# Fitting a minibinder to subunit D of 1,2-phenylacetyl-CoA epoxidase

A glutamate, part of an acidic loop with hydrophobic neighbours, is the most distinctive residue of this site on 1,2-phenylacetyl-CoA epoxidase, subunit D. A 78-residue minibinder faces the site with its second and third helices. All structures and outcomes here come from computer modelling, and none has been measured.

Target sequence: MDVSKLNEKEKAVYDALAKVIDPELGVSLIDLGLIYKIDVDDQGVCKINWTLTTMGCPIIDVLTGSIYEAAMSIDGIKKCETKLVYYPQWTPDKMSREARMLLGIHL

Starting binder: SSRVERIIRRMRRLGRRFRSRNPRQFRVLERFIRRATRRIERFRRRRGSRARVEEYALGLLGKFLLLVRLFELSNRRQ

Here is the predicted structure of the unmutated complex.
Amino acid sequence: MDVSKLNEKEKAVYDALAKVIDPELGVSLIDLGLIYKIDVDDQGVCKINWTLTTMGCPIIDVLTGSIYEAAMSIDGIKKCETKLVYYPQWTPDKMSREARMLLGIHL
Amino acid sequence: SSRVERIIRRMRRLGRRFRSRNPRQFRVLERFIRRATRRIERFRRRRGSRARVEEYALGLLGKFLLLVRLFELSNRRQ
């Protein structure tokens, strides 16, 4: 996802998602690289594509709810549609530098 | 259940391998285990089903093993 191309509402949703923490890893969904797409149209419909670090994630419902609430907290968002996607496959390279330093990973 | 306990013991055993070798990574793994244990307990109280709790614990183990593998790969590159 190219952050520089986000419109104002998309950037606000991005910033809200940067505060949503994976409770098992203690790192935000943005820093883990789990958010693939944020799209907000002129009608305030927000669409978020997101993924998992592993296929057997036990907290999908928790993360789905947190993503939804983060998006709906932004003024001008009328509806939020989340989509769990498995392509492209998540890799550790999608983590931010900050996430890798926090976890002690040097790849 | 004894299966959940075995999963938690396996995570602790794997995490201990990092205690002296990489204390930062050890603390991350220890924190993961504490959070996982709390969430398993909450899930047990809310859901009740033994099979569902065990499935939940297996998912946590998978995430833990991914983290361990990332640490092992990171340590080899240093």
């Amino acid at each position: 996802m190219d952050v520089s191309k986000l419109n104002e509402k998309e950037k606000a949703v991005y910033d809200a998602l940067a505060k949503v923490i994976d409770p098992e890893l203690g790192v935000s969904l943005i820093d883990l690289g789990l958010i693939y797409k944020i799209d907000v149209d002129d009608q305030g419909v927000c669409k978020i594509n997101w993924t998992l670090t592993t296929m057997g994630c036990p907290i999908i419902d928790v993360l789905t709810g947190s993503i939804y609430e983060a998006a709906m907290s932004i003024d001008g968002i009328k509806k939020c549609e989340t989509k769990l996607v498995y392509y492209p496959q998540w890799t550790p390279d999608k983590m931010s530098r900050e996430a890798r330093m926090l976890l002690g990973i040097h790849l | 259940s004894s299966r959940v306990e075995r999963i938690i013991r396996r995570m602790r055993r794997l995490g201990r391998r990092f205690r002296s070798r990489n204390p930062r990574q050890f603390r991350v793994l220890e924190r993961f285990i504490r959070r996982a244990t709390r969430r398993i307990e909450r899930f047990r109280r809310r859901r009740g089903s033994r099979a569902r709790v065990e499935e939940y614990a297996l998912g946590l183990l998978g995430k833990f093993l991914l983290l361990v593998r990332l640490f092992e790969l990171s340590n080899r590159r240093q």

Every edit is made to the binder, starting from the best design so far.

## The acidic loop and the target's C-terminal stretch

The first design is L60K, and predicted binding goes down. In helix 3, the binder's Leu60 rests against the target's Glu24 and Pro58. Lysine makes a salt bridge to Glu24 but gives up Pro58, and the pose shifts, separating the binder's Tyr56 from the target's Pro58 and Ile59. The new charge pair apparently does not repay the lost nonpolar contact, so leucine stays.

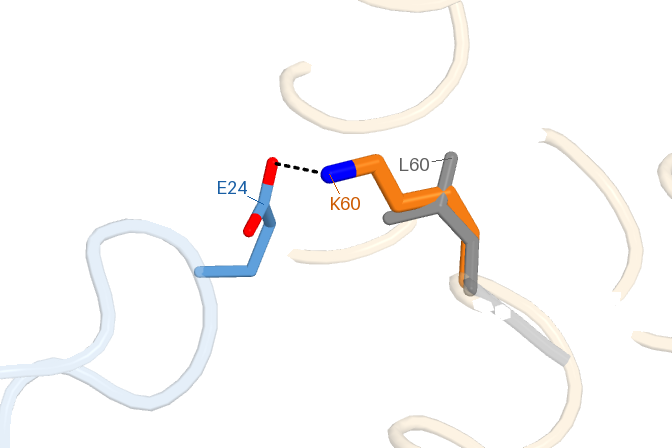
L60K beside the target's Glu24, with the old binder laid onto the new pose, the old side chain gray, the new one orange and target residues blue. Dashes in these pictures mark polar contacts in a single prediction; the description keeps to bonds found in a majority of the models.

The L73V variant is predicted to bind on par with the best design so far. The binder's Leu73, further along helix 3, only grazes the target's Leu107, and the shorter valine makes no lasting contact. There seems to be little to lose here, and the edit is not kept.

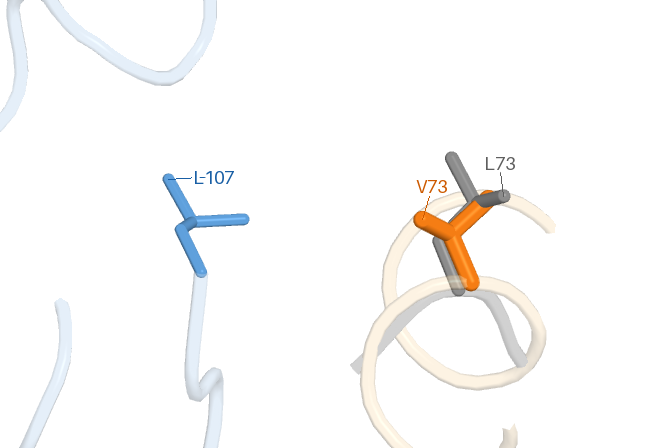
L73V with the target's Leu107.

Against the same baseline, Q25K sharply lowers predicted affinity. In helix 2, the binder's Gln25 hydrogen-bonds to the backbone of the target's Gly104. With lysine, the model cannot settle on a reliable complex, so there are no new contacts to interpret. A charged amine may be a poor substitute for a neutral amide beside this backbone. Glutamine stays.

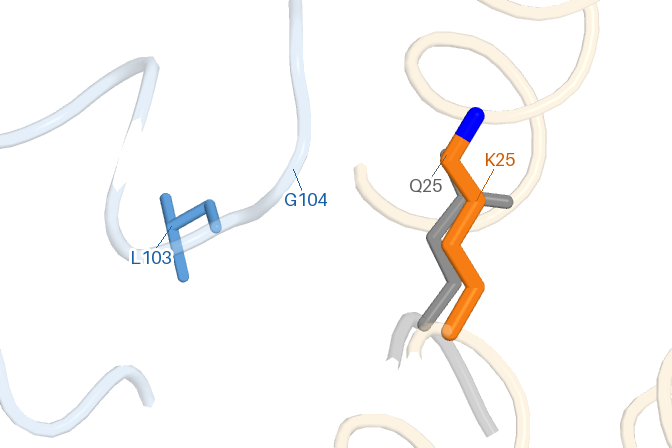
Q25K with the target's Leu103 and Gly104.

If F71Y is made, the binder is expected to bind better. Its Phe71, in helix 3, lies against the target's Leu103 and Ile105. Tyrosine preserves that packing and adds a hydrogen bond to the Leu103 backbone. Elsewhere, the binder's Leu66 reaches the target's Trp90, while its Ser74 leaves the target's Ile105. The likely benefit is a hydroxyl that finds a partner without sacrificing the ring's fit. F71Y is carried forward.

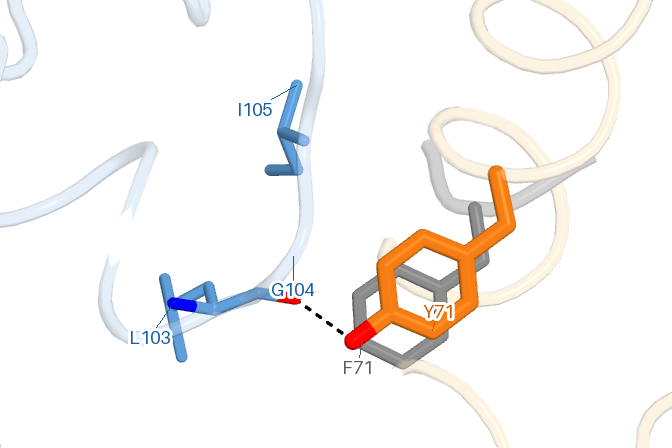
F71Y with the target's Leu103, Gly104 and Ile105.

## The face of helix 2

Next comes R35D, and the computed outcome is a decline in binding. The binder's Arg35 lies against the target's Glu24, whereas the short aspartate merely brushes the target's Pro23. The binder's Arg39 also loses its salt bridge to Glu24. A negative charge probably sits badly beside this acidic loop, and arginine is retained.

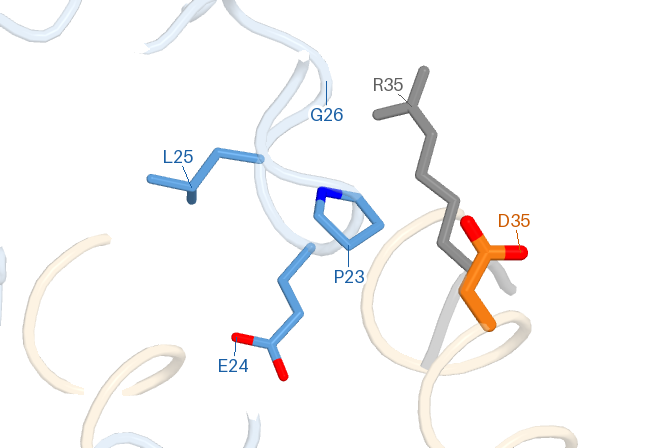
R35D with the target's Pro23, Glu24, Leu25 and Gly26.

For V28S, predicted binding moves steeply downward. The binder's Val28 nestles against the target's Leu103, a contact that the small, polar serine cannot maintain. The binder's Gln25 also loses its hydrogen bond, and its Phe32 and Tyr56 part from the target's Leu25 and Ile59, respectively. This suggests that one modest hydrophobic contact steadies much of the interface. Valine stays.

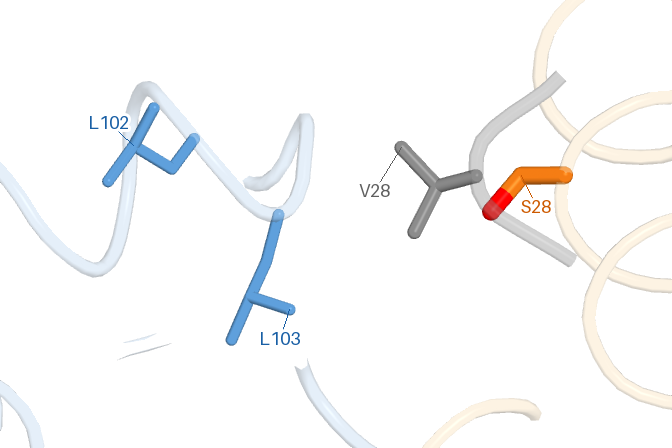
V28S with the target's Leu102 and Leu103.

## Packing along helix 3

The L70F variant is predicted to bind more weakly than the best design so far. The binder's Leu70 touches the target's Pro92 and Ile105. Phenylalanine instead meets the target's Leu32, Thr53 and Trp90 in a shifted pose. Along the way, the binder's Val28 loses the target's Leu103, and its Phe32 and Tyr56 lose packing too. The ring may be too bulky to fit without disturbing helix 2, and it is dropped.

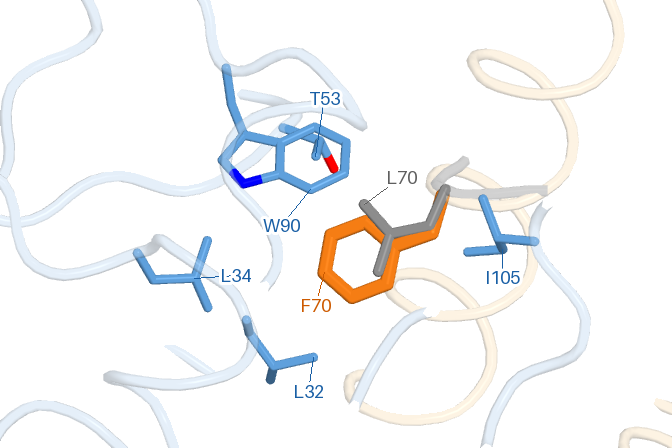
L70F, with the old binder laid onto the new pose, among the target's Leu32, Leu34, Thr53, Trp90 and Ile105.

Y56Q keeps predicted affinity at about baseline. In the best design so far, the binder's Tyr56 hydrogen-bonds to the target's Glu24 and leans on its Pro58 and Ile59. Glutamine holds none of these, and the binder's Leu66 also leaves the target's Trp90. The contacts do not explain why this costs so little. The edit is not adopted.

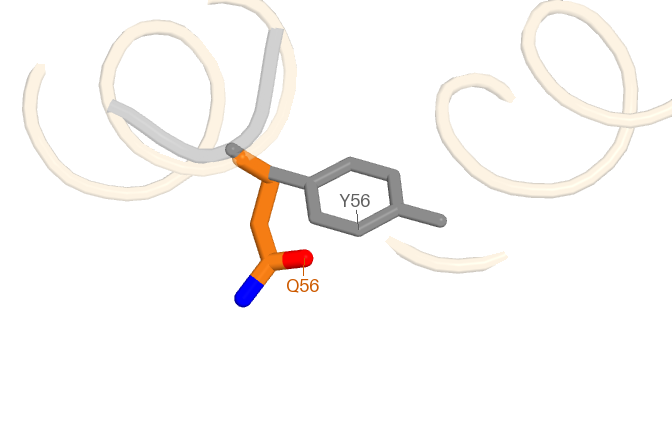
Y56Q, with the old binder laid onto the new pose and no target residue close enough to draw.

With L70I, the binder is expected to bind better. Isoleucine trades leucine's contacts with the target's Pro92 and Ile105 for its Trp90 and Met95. The pose shifts, bringing the binder's Arg39 and Lys63 closer against the acidic loop, although its Gln25 loses the hydrogen bond and its Phe32 and Tyr56 lose packing.

Phenylalanine also reaches the target's Trp90, so that contact alone cannot explain the gain. Plausibly, the compact, branched isoleucine fits there while letting the binder's Val28 stay on the target's Leu103. L70I joins F71Y.

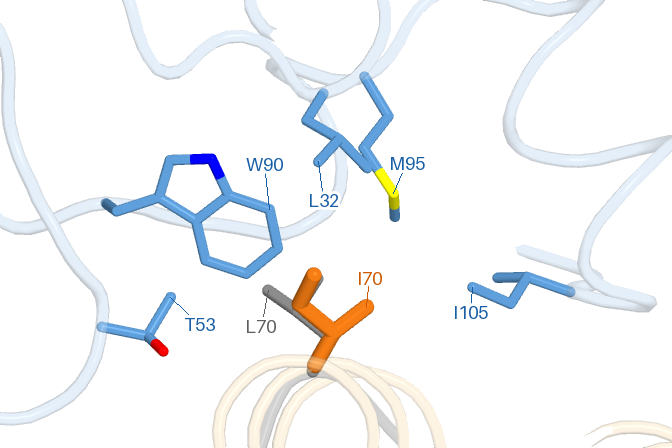
L70I, with the old binder laid onto the new pose, among the target's Leu32, Thr53, Trp90, Met95 and Ile105.

## The rim of the interface and helix 1

The next edit is R24H, and the modelled outcome is an improvement. The binder's Arg24, in helix 2, hydrogen-bonds to the backbone of the target's Met101 and touches its Gly104. Histidine bonds to the target's Leu102 backbone instead and sits against both Leu103 and Gly104. The binder's Gln25 regains its bond to Gly104 as well. A shorter, less flexible side chain seems to fit this stretch more closely. The best design so far is now R24H/L70I/F71Y.

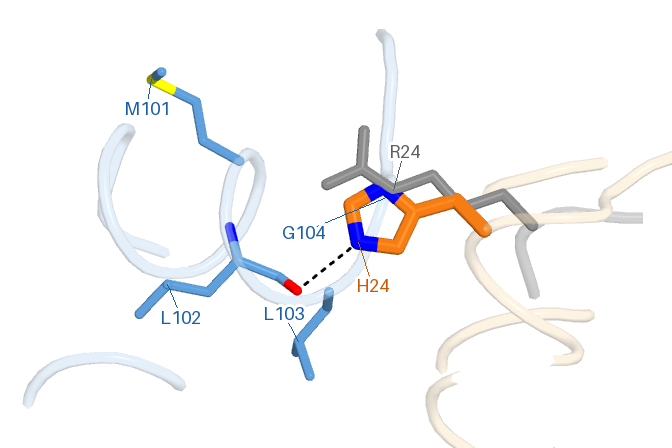
R24H with the target's Met101, Leu102, Leu103 and Gly104.

For R17E, predicted binding shows no real movement. The binder's position 17 is in helix 1, and neither side chain makes lasting contact with the target. That probably explains why even a charge reversal is tolerated. The edit is not kept.

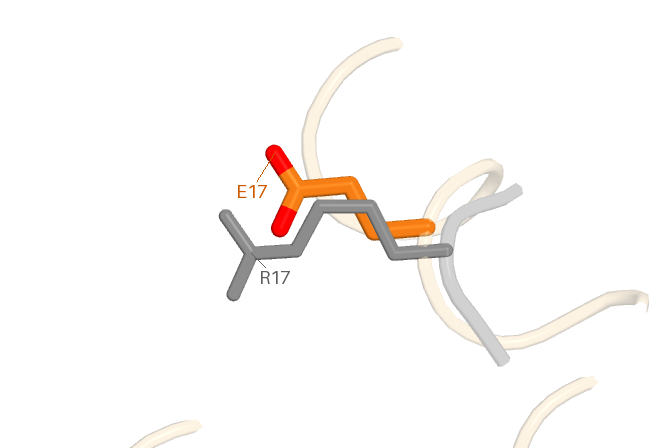
R17E, with no target residue close enough to draw.

The G59A variant is expected to bind about as well as the best design so far. The binder's Gly59, in helix 3, has no stable partner, and alanine's methyl only skims the target's Pro58 and Val62. Meanwhile the binder's His24 slips off the target's Leu103. These small differences appear to amount to little, and glycine stays.

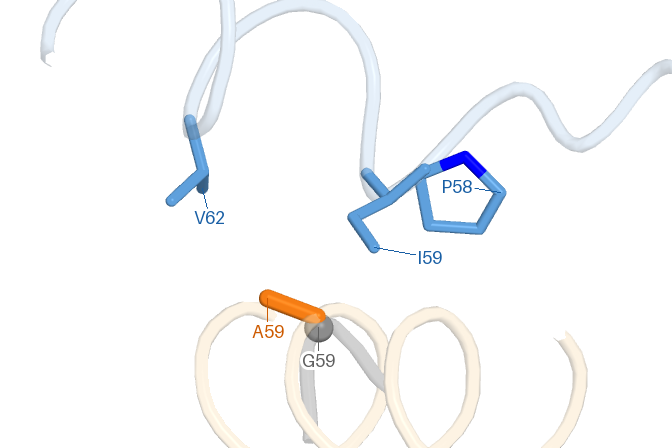
G59A with the target's Pro58, Ile59 and Val62.

G15A leaves computed affinity near baseline. Alanine generally suits a helix better than glycine, but neither engages the target from this position in the binder's helix 1. Any benefit to the fold does not show in the predicted binding, and the edit is left out.

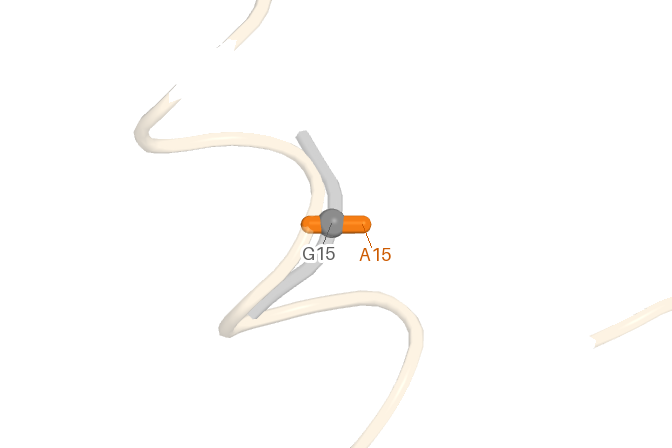
G15A, with no target residue close enough to draw.

If G62A is made, the binder is expected to bind equally well. Its Gly62, in helix 3, lightly touches the target's Cys57, Pro58 and Ile59, while alanine makes firmer contact with Ile59. There seems to be room for a methyl but little reward for it, so glycine remains.

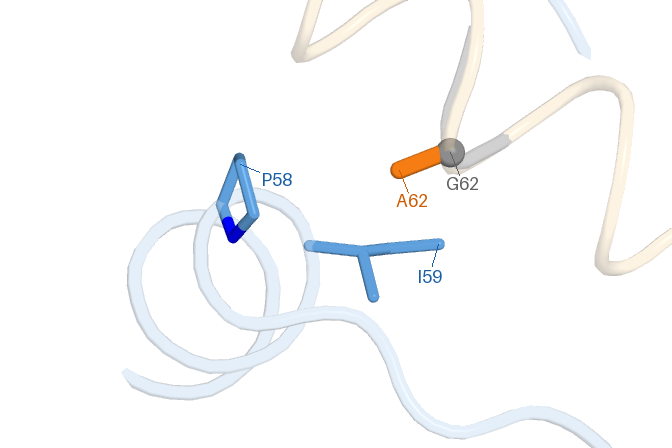
G62A with the target's Pro58 and Ile59.

## Polar positions on helix 3

Another design introduces S74Y, and the predicted outcome is a decline. The binder's Ser74 now sits against the target's Pro92 and Ile105. Tyrosine spreads across the target's Ile105, His106 and Leu107 and hydrogen-bonds to the His106 backbone. However, the binder's His24 and Gln25 both lose their backbone hydrogen bonds, and His24 leaves the target's Leu103. The large ring probably wins its local contacts at helix 2's expense. Serine stays.

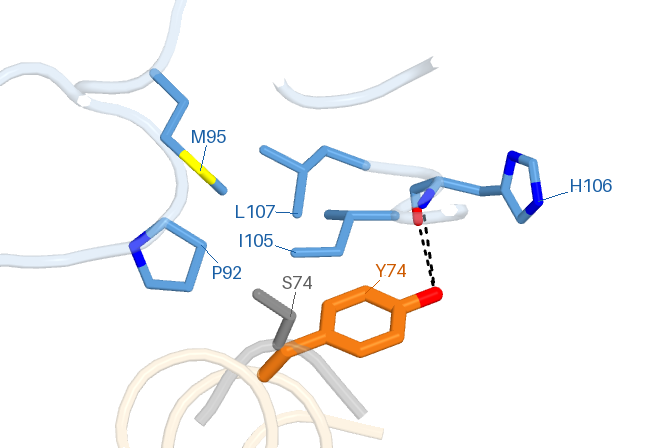
S74Y with the target's Pro92, Met95, Ile105, His106 and Leu107.

For K63I, predicted binding is essentially level. The binder's Lys63 forms salt bridges with the target's Asp22 and Glu24 and touches its Ile59. Isoleucine keeps only the Ile59 contact. However, the binder's Arg39 picks up a salt bridge to Asp22, and its Arg35 moves against Glu24 while releasing the target's Pro23 backbone. These arginines may compensate for the missing lysine. The edit is not carried forward.

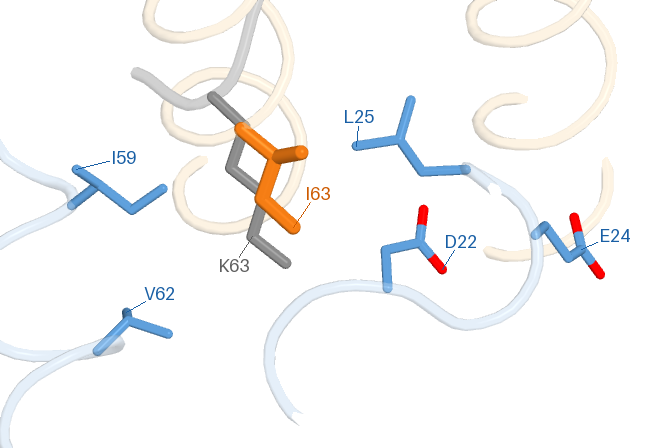
K63I with the target's Asp22, Glu24, Leu25, Ile59 and Val62.

## What this target wants from a binder

The best design overall is R24H/L70I/F71Y. It has a confidently modelled interface and is predicted to bind far better than the starting binder.

Final binder: SSRVERIIRRMRRLGRRFRSRNPHQFRVLERFIRRATRRIERFRRRRGSRARVEEYALGLLGKFLLLVRIYELSNRRQ

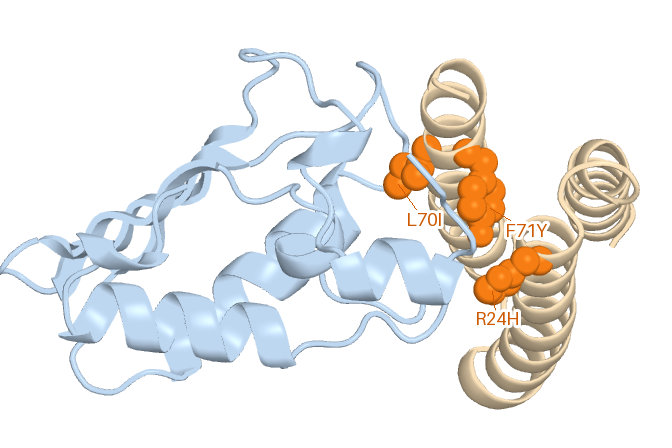
The whole final complex, with the target pale blue, the binder pale orange and side chains that differ from the start as orange spheres.

Along the target's Leu102 to Ile105, the predictions favor hydrophobic packing combined with backbone hydrogen bonds. On the binder, that means a nonpolar Val28, compact His24, neutral Gln25 and Tyr71 with its ring and hydroxyl. Against the target's Trp90 and Met95, they favor a branched aliphatic side chain, the binder's Ile70.

At the target's Asp22 and Glu24, the models favor positive charge nearby, supplied by the binder's Arg35, Arg39 and Lys63, though that lysine is replaceable. The binder's position 60 does better with leucine than with another lysine.

The binder edits to avoid, according to the predictions, are serine at 28 and lysine at 25 above all, followed by aspartate at 35, lysine at 60 and bulky rings at 70 or 74. Throughout, a new contact is best judged together with whatever it displaces elsewhere.